# Mutating a minibinder against an Hsp20 family small heat shock protein

The starting design is a helical minibinder of 78 residues, and the predictions do not settle on where it sits against its target, an Hsp20 family small heat shock protein. All structures here are predicted, and every binding outcome is computed from them rather than measured.

Target sequence: MYRPLKYYSDEFMKNINNRAKEIMTFMYPPVTMYEDNGYIGIEADLPGFSREDIKVTLEKNAIVIRAEREIKPEGTVFENQRPEKVFKRMSLPMEVDTEQEFSAKYNDGVLSLKIPVKNVKTVKIE

Starting design: SWEEFKRRMREVLRLLYRDVEEEGLSEDEKIAIFTYYFAPSGSPKDPAEAARRAVAAVRAGSDEALDRFIEEYNRMSQ

Computed backbone of the complex, before any changes:
């Protein structure tokens, strides 16, 4: 028997939509990570959060971004691909200087971090 | 916490797999459903491969296999 069209049950569609919110926690935000002049830079597209609801921590040479918000439109929601919870852990490609403060800025929905790389300088003995 | 997020993702992946099994989907359809959830715009380079690895991890039936997948996926999305 051949069936060229596929039909999904209402229960399946409901369950799949409920799963999406948890999966988005890992996917979000998209980031660019780069190295420049002794810093590791990270830029993350994280629009729609309040600055005070974003937490950034450094853990054993990894950056962890946590954020949380509530998205509650008053109408019927047909699709949502915007996360309410974010947890993104990013291992850093170089050893960083944990004794220096790193900067974090949140402008226009972009979270920007600059984290100093740990450097060893050779000094001349005279 | 990272441990709590891994626990939640293990549960979500298992429930998603149960849902596609109960719906009676073909193997290709199961991979397509998992791909949809792992490949929104701007996601990993090979979202279908990520989906295949997720399905394989669930089929292995252990928390260890799922944790390895979750940790690998988190690195790939960087």

Each round mutates the current lead, the best binder so far, and is compared with it.

## The binder's helices and loops

Round 1 introduces Met9Trp/Gln78Asp, in helix 1 and at the C terminus, where neither original residue has dependable contacts. Predicted affinity stays about the same. With a larger hydrophobic group and an extra negative charge, the binder still has no clear placement.

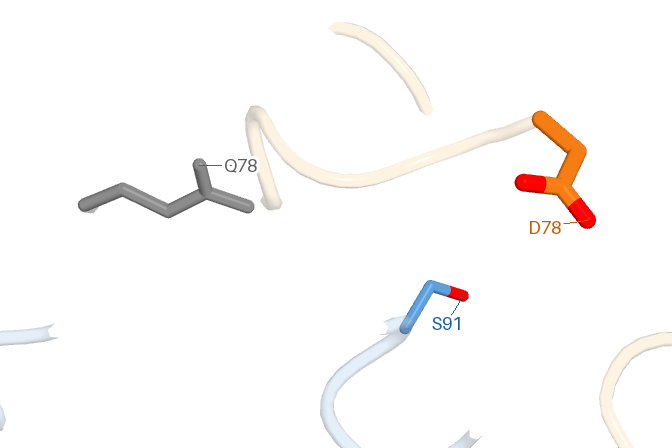
Gln78Asp near target Ser91, with the old binder overlaid on the new pose, the old side chain gray, the new one orange and the target blue. Only one of the repeated predictions is pictured each time, with dashes for its possible hydrogen bonds; the text goes by what most predictions agree on, which may be fewer bonds.

Round 2, Met9Asp/Glu29Thr, changes helices 1 and 2 and is expected to reduce affinity. No reliable contacts explain this, though aspartate and threonine both tend to suit a helix less well than the residues they replace.

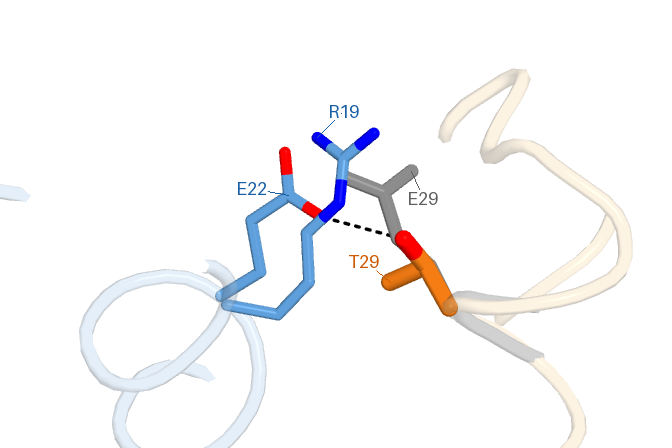
Glu29Thr with target Arg19 and Glu22, the old binder overlaid on the new pose.

Round 3 applies Trp2Met/Ser43Gln, removing an aromatic ring from helix 1 and lengthening a polar loop residue. Little change in affinity is predicted, and the pose remains uncertain.

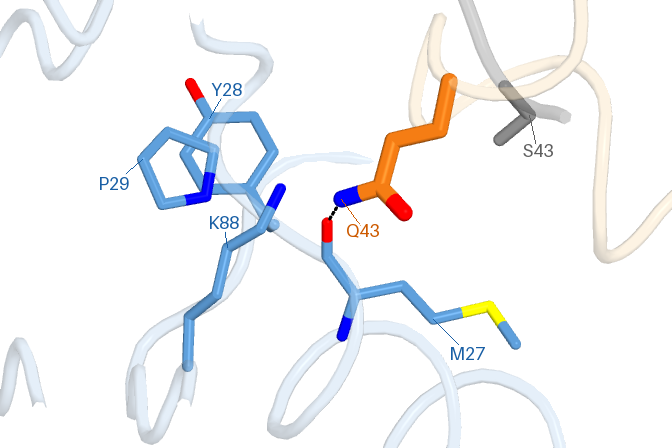
Ser43Gln with target Met27, Tyr28, Pro29 and Lys88.

In round 4, Glu23Arg/Tyr73His reverses a charge in helix 1 and puts a smaller ring in helix 4. The result is a predicted loss, which cannot be traced to any contact without a dependable pose.

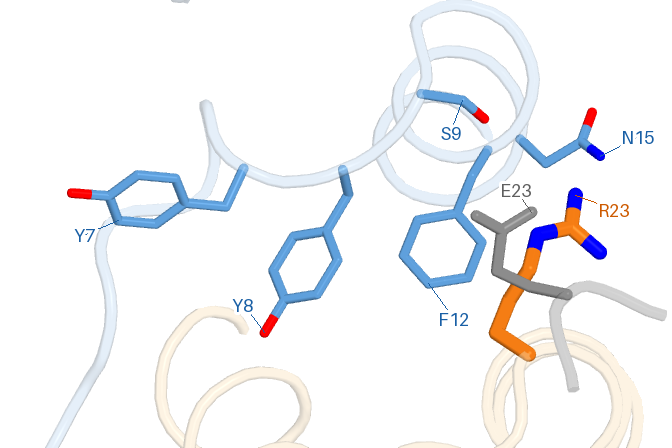
Glu23Arg with target Tyr8, Phe12 and Asn15.

Round 5 adds a ring and an acid to helix 4 through Ile70Tyr/Asn74Asp. Modelled affinity holds roughly level, and placement is still unresolved.

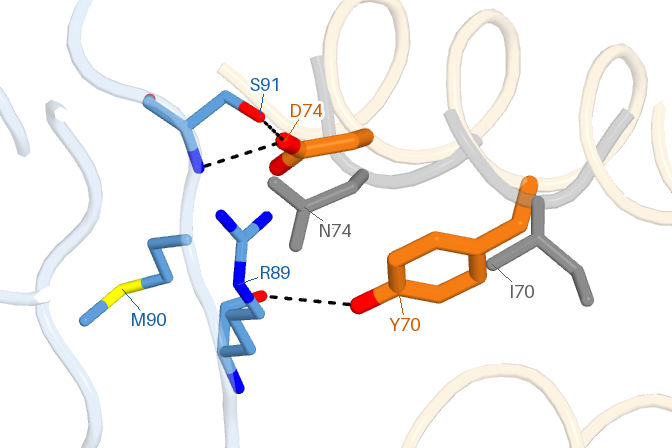
Ile70Tyr/Asn74Asp with target Arg89, Met90 and Ser91, the old binder overlaid on the new pose.

Round 6, Asp19Glu/Val20Ala, lengthens an acid and trims its neighbour in helix 1. Affinity is expected to stay much as it is. Both new residues generally favor helices, yet no settled pose emerges.

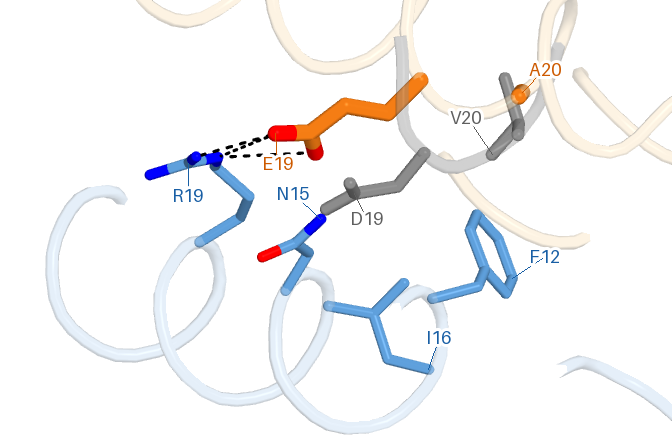
Asp19Glu/Val20Ala with target Phe12, Asn15, Ile16 and Arg19.

Round 7 removes two negative charges with Glu23Gln/Glu29Thr. A predicted loss follows, again without trustworthy contacts, so the starting design remains the current lead. Glu29Thr also appears in round 2, which makes it a suspect, although it is not tested alone.

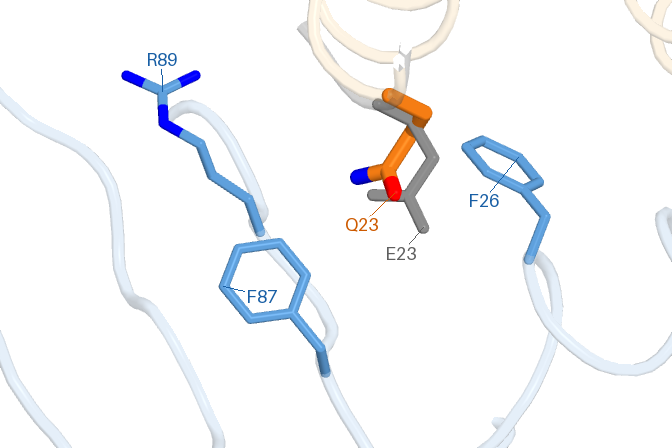
Glu23Gln with target Phe26, Phe87 and Arg89, the old binder overlaid on the new pose.

## Side chains along helices 1 and 2

Round 8, Phe5Ala/Tyr37Ala, cuts two aromatic side chains with no established partners down to methyl groups. The pair is expected to enhance affinity greatly, and this variant becomes the current lead. The binder now has a defined position, with Ala5 against target Phe26 and Phe87, and Ala37 against target Ala20. One or both rings may have kept the helices from approaching the target, but their effects cannot be separated.

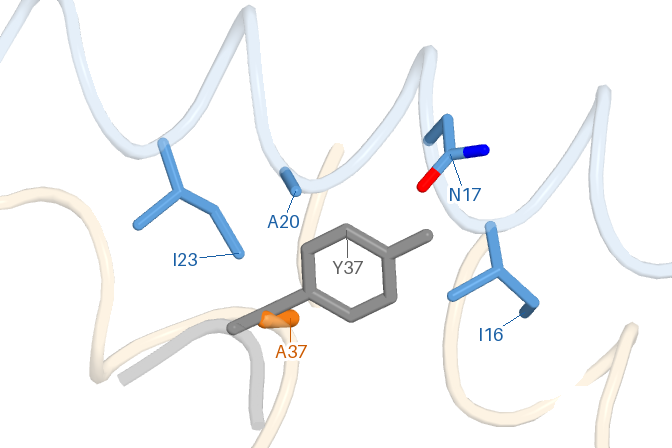
Tyr37Ala with target Ile16, Asn17, Ala20 and Ile23.

Round 9 brings Leu25Val/Ala37Glu to a loop leucine resting on target Tyr8 and the alanine facing target Ala20. This gives a predicted loss. Val25 only grazes target Tyr8, while Glu37 spreads across target Ile16, Arg19, Ala20 and Ile23, hydrogen bonding to that alanine's backbone. Helix 1 gains contacts with target Tyr8 and Phe12, but binder Tyr36 loses target Met13. Burying a charge among mostly nonpolar groups may cost more than the added contacts return.

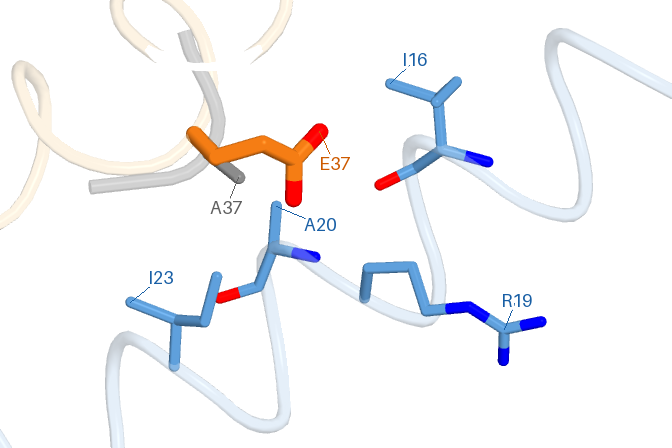
Ala37Glu with target Ile16, Arg19, Ala20 and Ile23.

Round 10 is Leu16Phe/Phe38Asp. Beforehand, Leu16 lies against target Arg19, and Phe38 covers target Ile23 and Met27. The predicted loss is large. Phe16 reaches target Ile16, Arg19 and Ile23, but Asp38 hardly meets target Met24 and Met27, and binder Arg8, Met9 and Val12 all lose packing. The acid probably leaves a hydrophobic patch uncovered, and the new ring may also displace helix 1.

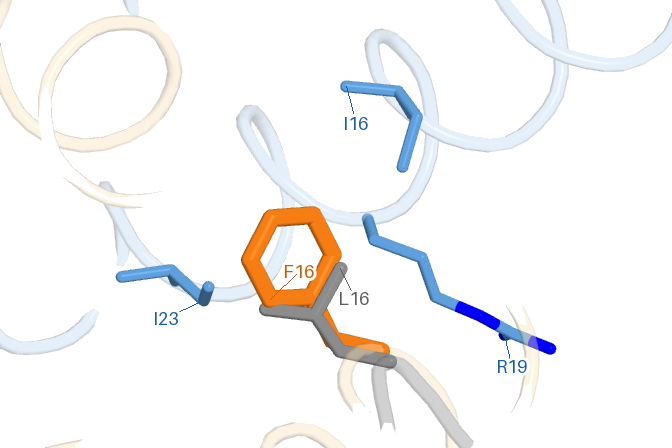
Leu16Phe with target Ile16, Arg19 and Ile23.

## Around target Met27 and the nearby strand

Round 11 tests Ser43Thr/Tyr73Leu. Both old residues touch target Met27, and Ser43 also hydrogen bonds to its backbone and to target Lys88. With a predicted gain, both mutations join the current lead. Thr43 gives up those bonds and only brushes target Met27, which Leu73 still contacts and binder Met9 no longer does. The backbone of binder Ser77 now bonds to target Lys88, and binder Gln78 to the backbone of target Ser91. Closer seating of the C terminus on this strand may outweigh what the loop gives up.

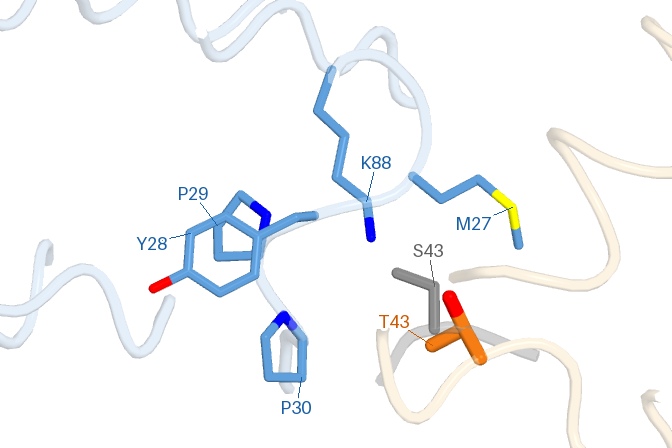
Ser43Thr with target Met27, Tyr28, Pro30 and Lys88.

In round 12, Trp2Tyr/Glu29Lys replaces a tryptophan lying on target Arg89 and a glutamate at the fringe of target Tyr8. The change is expected to reduce affinity. The new residues keep much the same contacts, which explain little. Elsewhere, binder Thr43 gains packing on target Met27 as binder Ser41 loses it, and the bond from binder Gln78 to target Ser91 disappears.

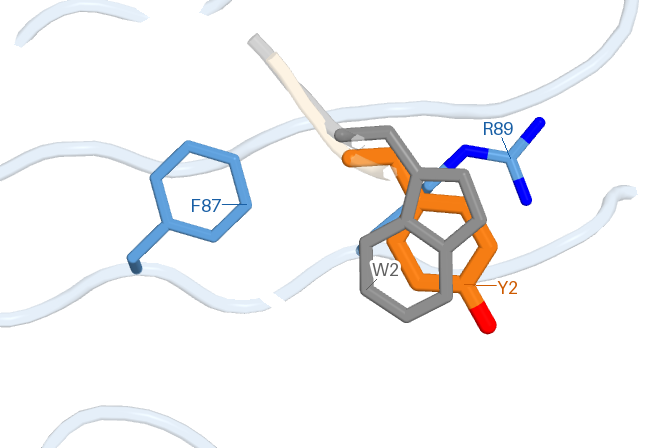
Trp2Tyr with target Phe87 and Arg89.

## The target's helical face and its edges

Round 13 makes Gly24Leu/Tyr36Trp. Gly24 has no lasting partner, whereas Tyr36 nestles among target Leu5, Met13, Ile16 and Asn17, hydrogen bonding to the last. A large predicted loss results. Leu24 skims target Tyr8, and Trp36 moves to target Ala20 and Met24, losing the bond. Tryptophan is bulkier and lacks the hydroxyl, so it probably cannot fill the tyrosine's site. Replacing glycine may also strain the loop.

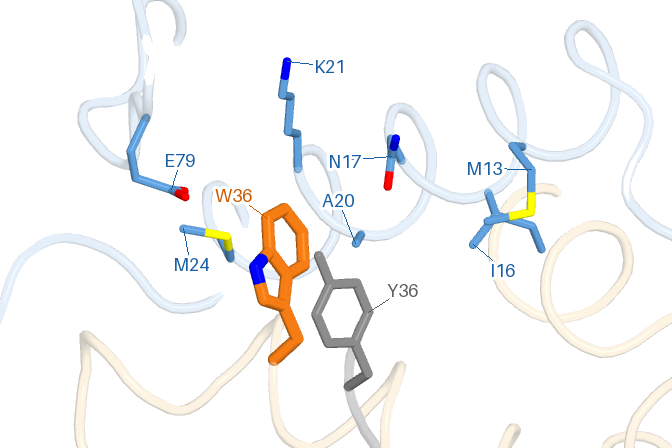
Tyr36Trp with target Met13, Ile16, Asn17, Ala20 and Met24.

Round 14, Val12Arg/Ser26Phe, alters a valine set among target Arg19, Glu22 and Ile23 and a loop serine with no stable contact. It is expected to reduce affinity sharply. Arg12 meets target Glu22 and Phe26, while the new phenylalanine lies on target Arg3, which also forms a salt bridge with binder Asp28. The C terminus loses its bond to target Lys88 and its packing on target Met90. A long, charged side chain in the valine's compact site may shift the whole binder.

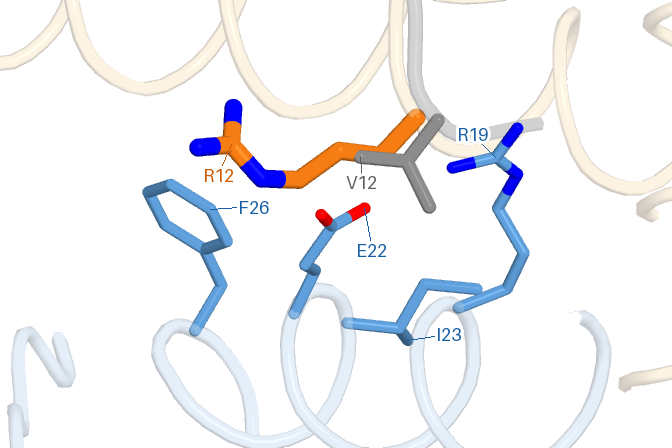
Val12Arg with target Arg19, Glu22, Ile23 and Phe26.

Round 15 introduces Ala5Glu/Leu25Ala, where Ala5 touches target Phe26 and Phe87, and Leu25 touches target Tyr8. Predicted affinity is essentially unchanged, so the current lead stands. Glu5 keeps only target Phe87, and Ala25 loses contact. Binder Trp2 and Ile70 pick up target Phe26, and binder Glu23 picks up target Tyr8, which may compensate.

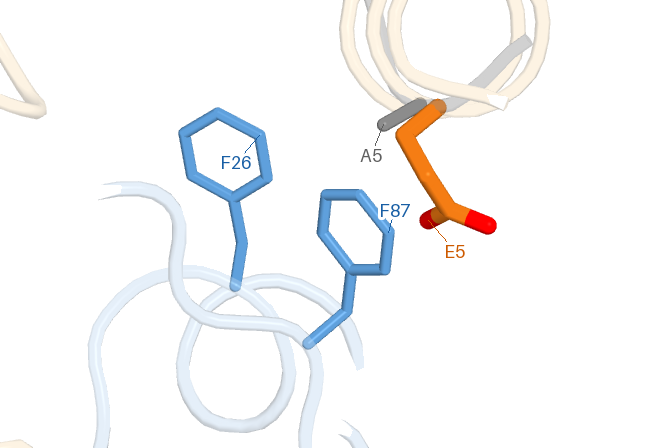
Ala5Glu with target Phe26 and Phe87.

Round 16 combines Trp2Tyr/Ala37Ile, at positions facing target Arg89 and Ala20 respectively. Here the prediction is a large loss. Tyr2 keeps its partner, Ile37 extends over target Ile16, Arg19, Ala20 and Ile23, and the C terminus loses contacts with target Lys88 and Met90. Isoleucine may wedge the helices apart. Round 12 shares Trp2Tyr and fares less badly, which points toward Ala37Ile without isolating it.

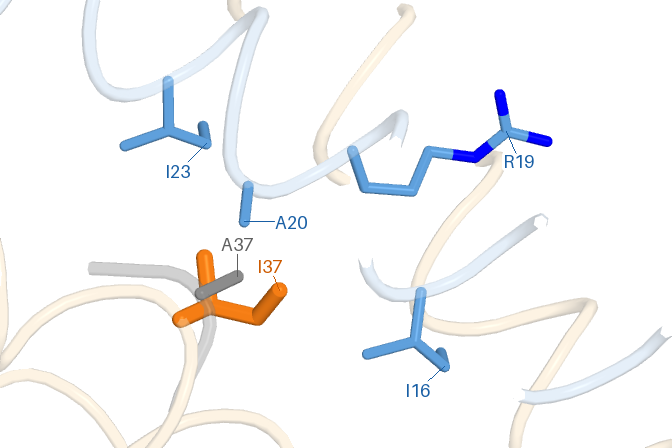
Ala37Ile with target Ile16, Arg19, Ala20 and Ile23.

In round 17, Leu13Val/Glu23Thr changes a leucine that scarcely reaches target Ile23 and a glutamate resting on target Phe12. The pair is expected to reduce affinity. Val13 has no consistent contact, and Thr23 stays on target Phe12. These small differences explain little, but two beta-branched residues could destabilize helix 1.

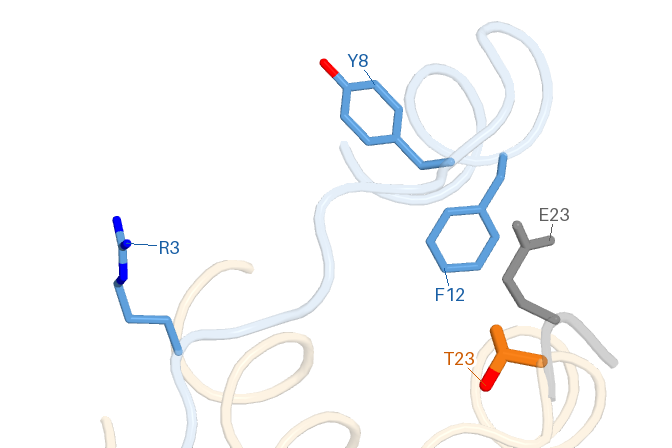
Glu23Thr with target Arg3, Tyr8 and Phe12.

Round 18 tries Met9Leu/Ala37Val, where Met9 lies against target Ile23 and Phe26, and Ala37 against target Ala20. Neither a clear gain nor a clear loss is predicted, and the mutations are not kept. Leu9 preserves the methionine's contacts, while Val37 adds target Ile23. Unlike glutamate and isoleucine, valine stops short of target Ile16 and Arg19, which may be why it fits.

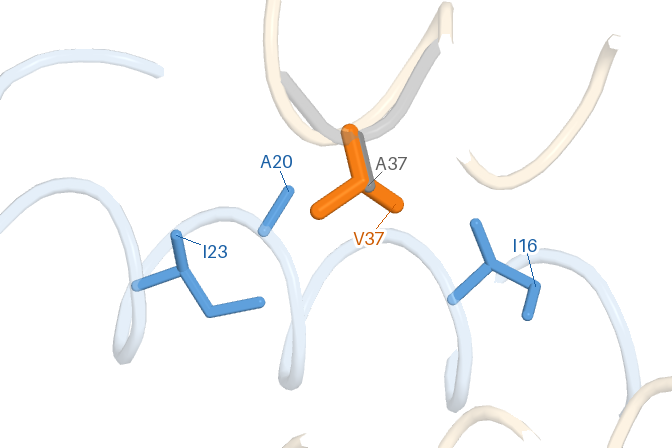
Ala37Val with target Ile16, Ala20 and Ile23.

## The whole interface

The best design overall comes from round 11 and carries Phe5Ala/Tyr37Ala/Ser43Thr/Tyr73Leu. It has a confidently modelled interface and a large predicted gain over the start.

Final design: SWEEAKRRMREVLRLLYRDVEEEGLSEDEKIAIFTYAFAPSGTPKDPAEAARRAVAAVRAGSDEALDRFIEELNRMSQ

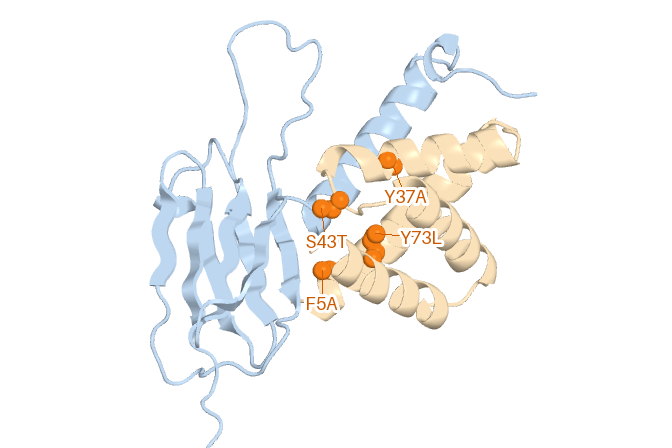
The final complex, with the target pale blue, the binder pale orange and side chains that differ from the start as orange spheres.

The predictions favor a binder that lays a close-fitting, mostly nonpolar surface along the target's helical face. On helix 1, Ala5, Met9 and Val12 together cover target Ile23, Phe26 and Phe87, flanked by salt bridges from binder Arg8 to target Glu22 and from binder Asp19 to target Arg19. On helix 2, Ile33 covers target Tyr8, Phe12 and Ile16, Tyr36 combines ring packing with a hydrogen bond to target Asn17, and Phe38 covers target Ile23 and Met27. Binder Leu73 also meets target Met27, while binder Asn74, Ser77 and Gln78 hydrogen bond along the target strand from Lys88 to Ser91.

Because the mutations come in pairs, preferences at single positions are inferences. The predictions favor a small residue at binder position 37, alanine or at most valine, with a compact hydrophobe at 12, tyrosine at 36 and a hydrophobic ring at 38. Positions 5 and 25 appear more tolerant, and position 9 accepts leucine. They disfavor keeping aromatic rings at both 5 and 37, placing charges at 12, 37 or 38, and gaining local contacts at the expense of the C terminus's hold on the target strand.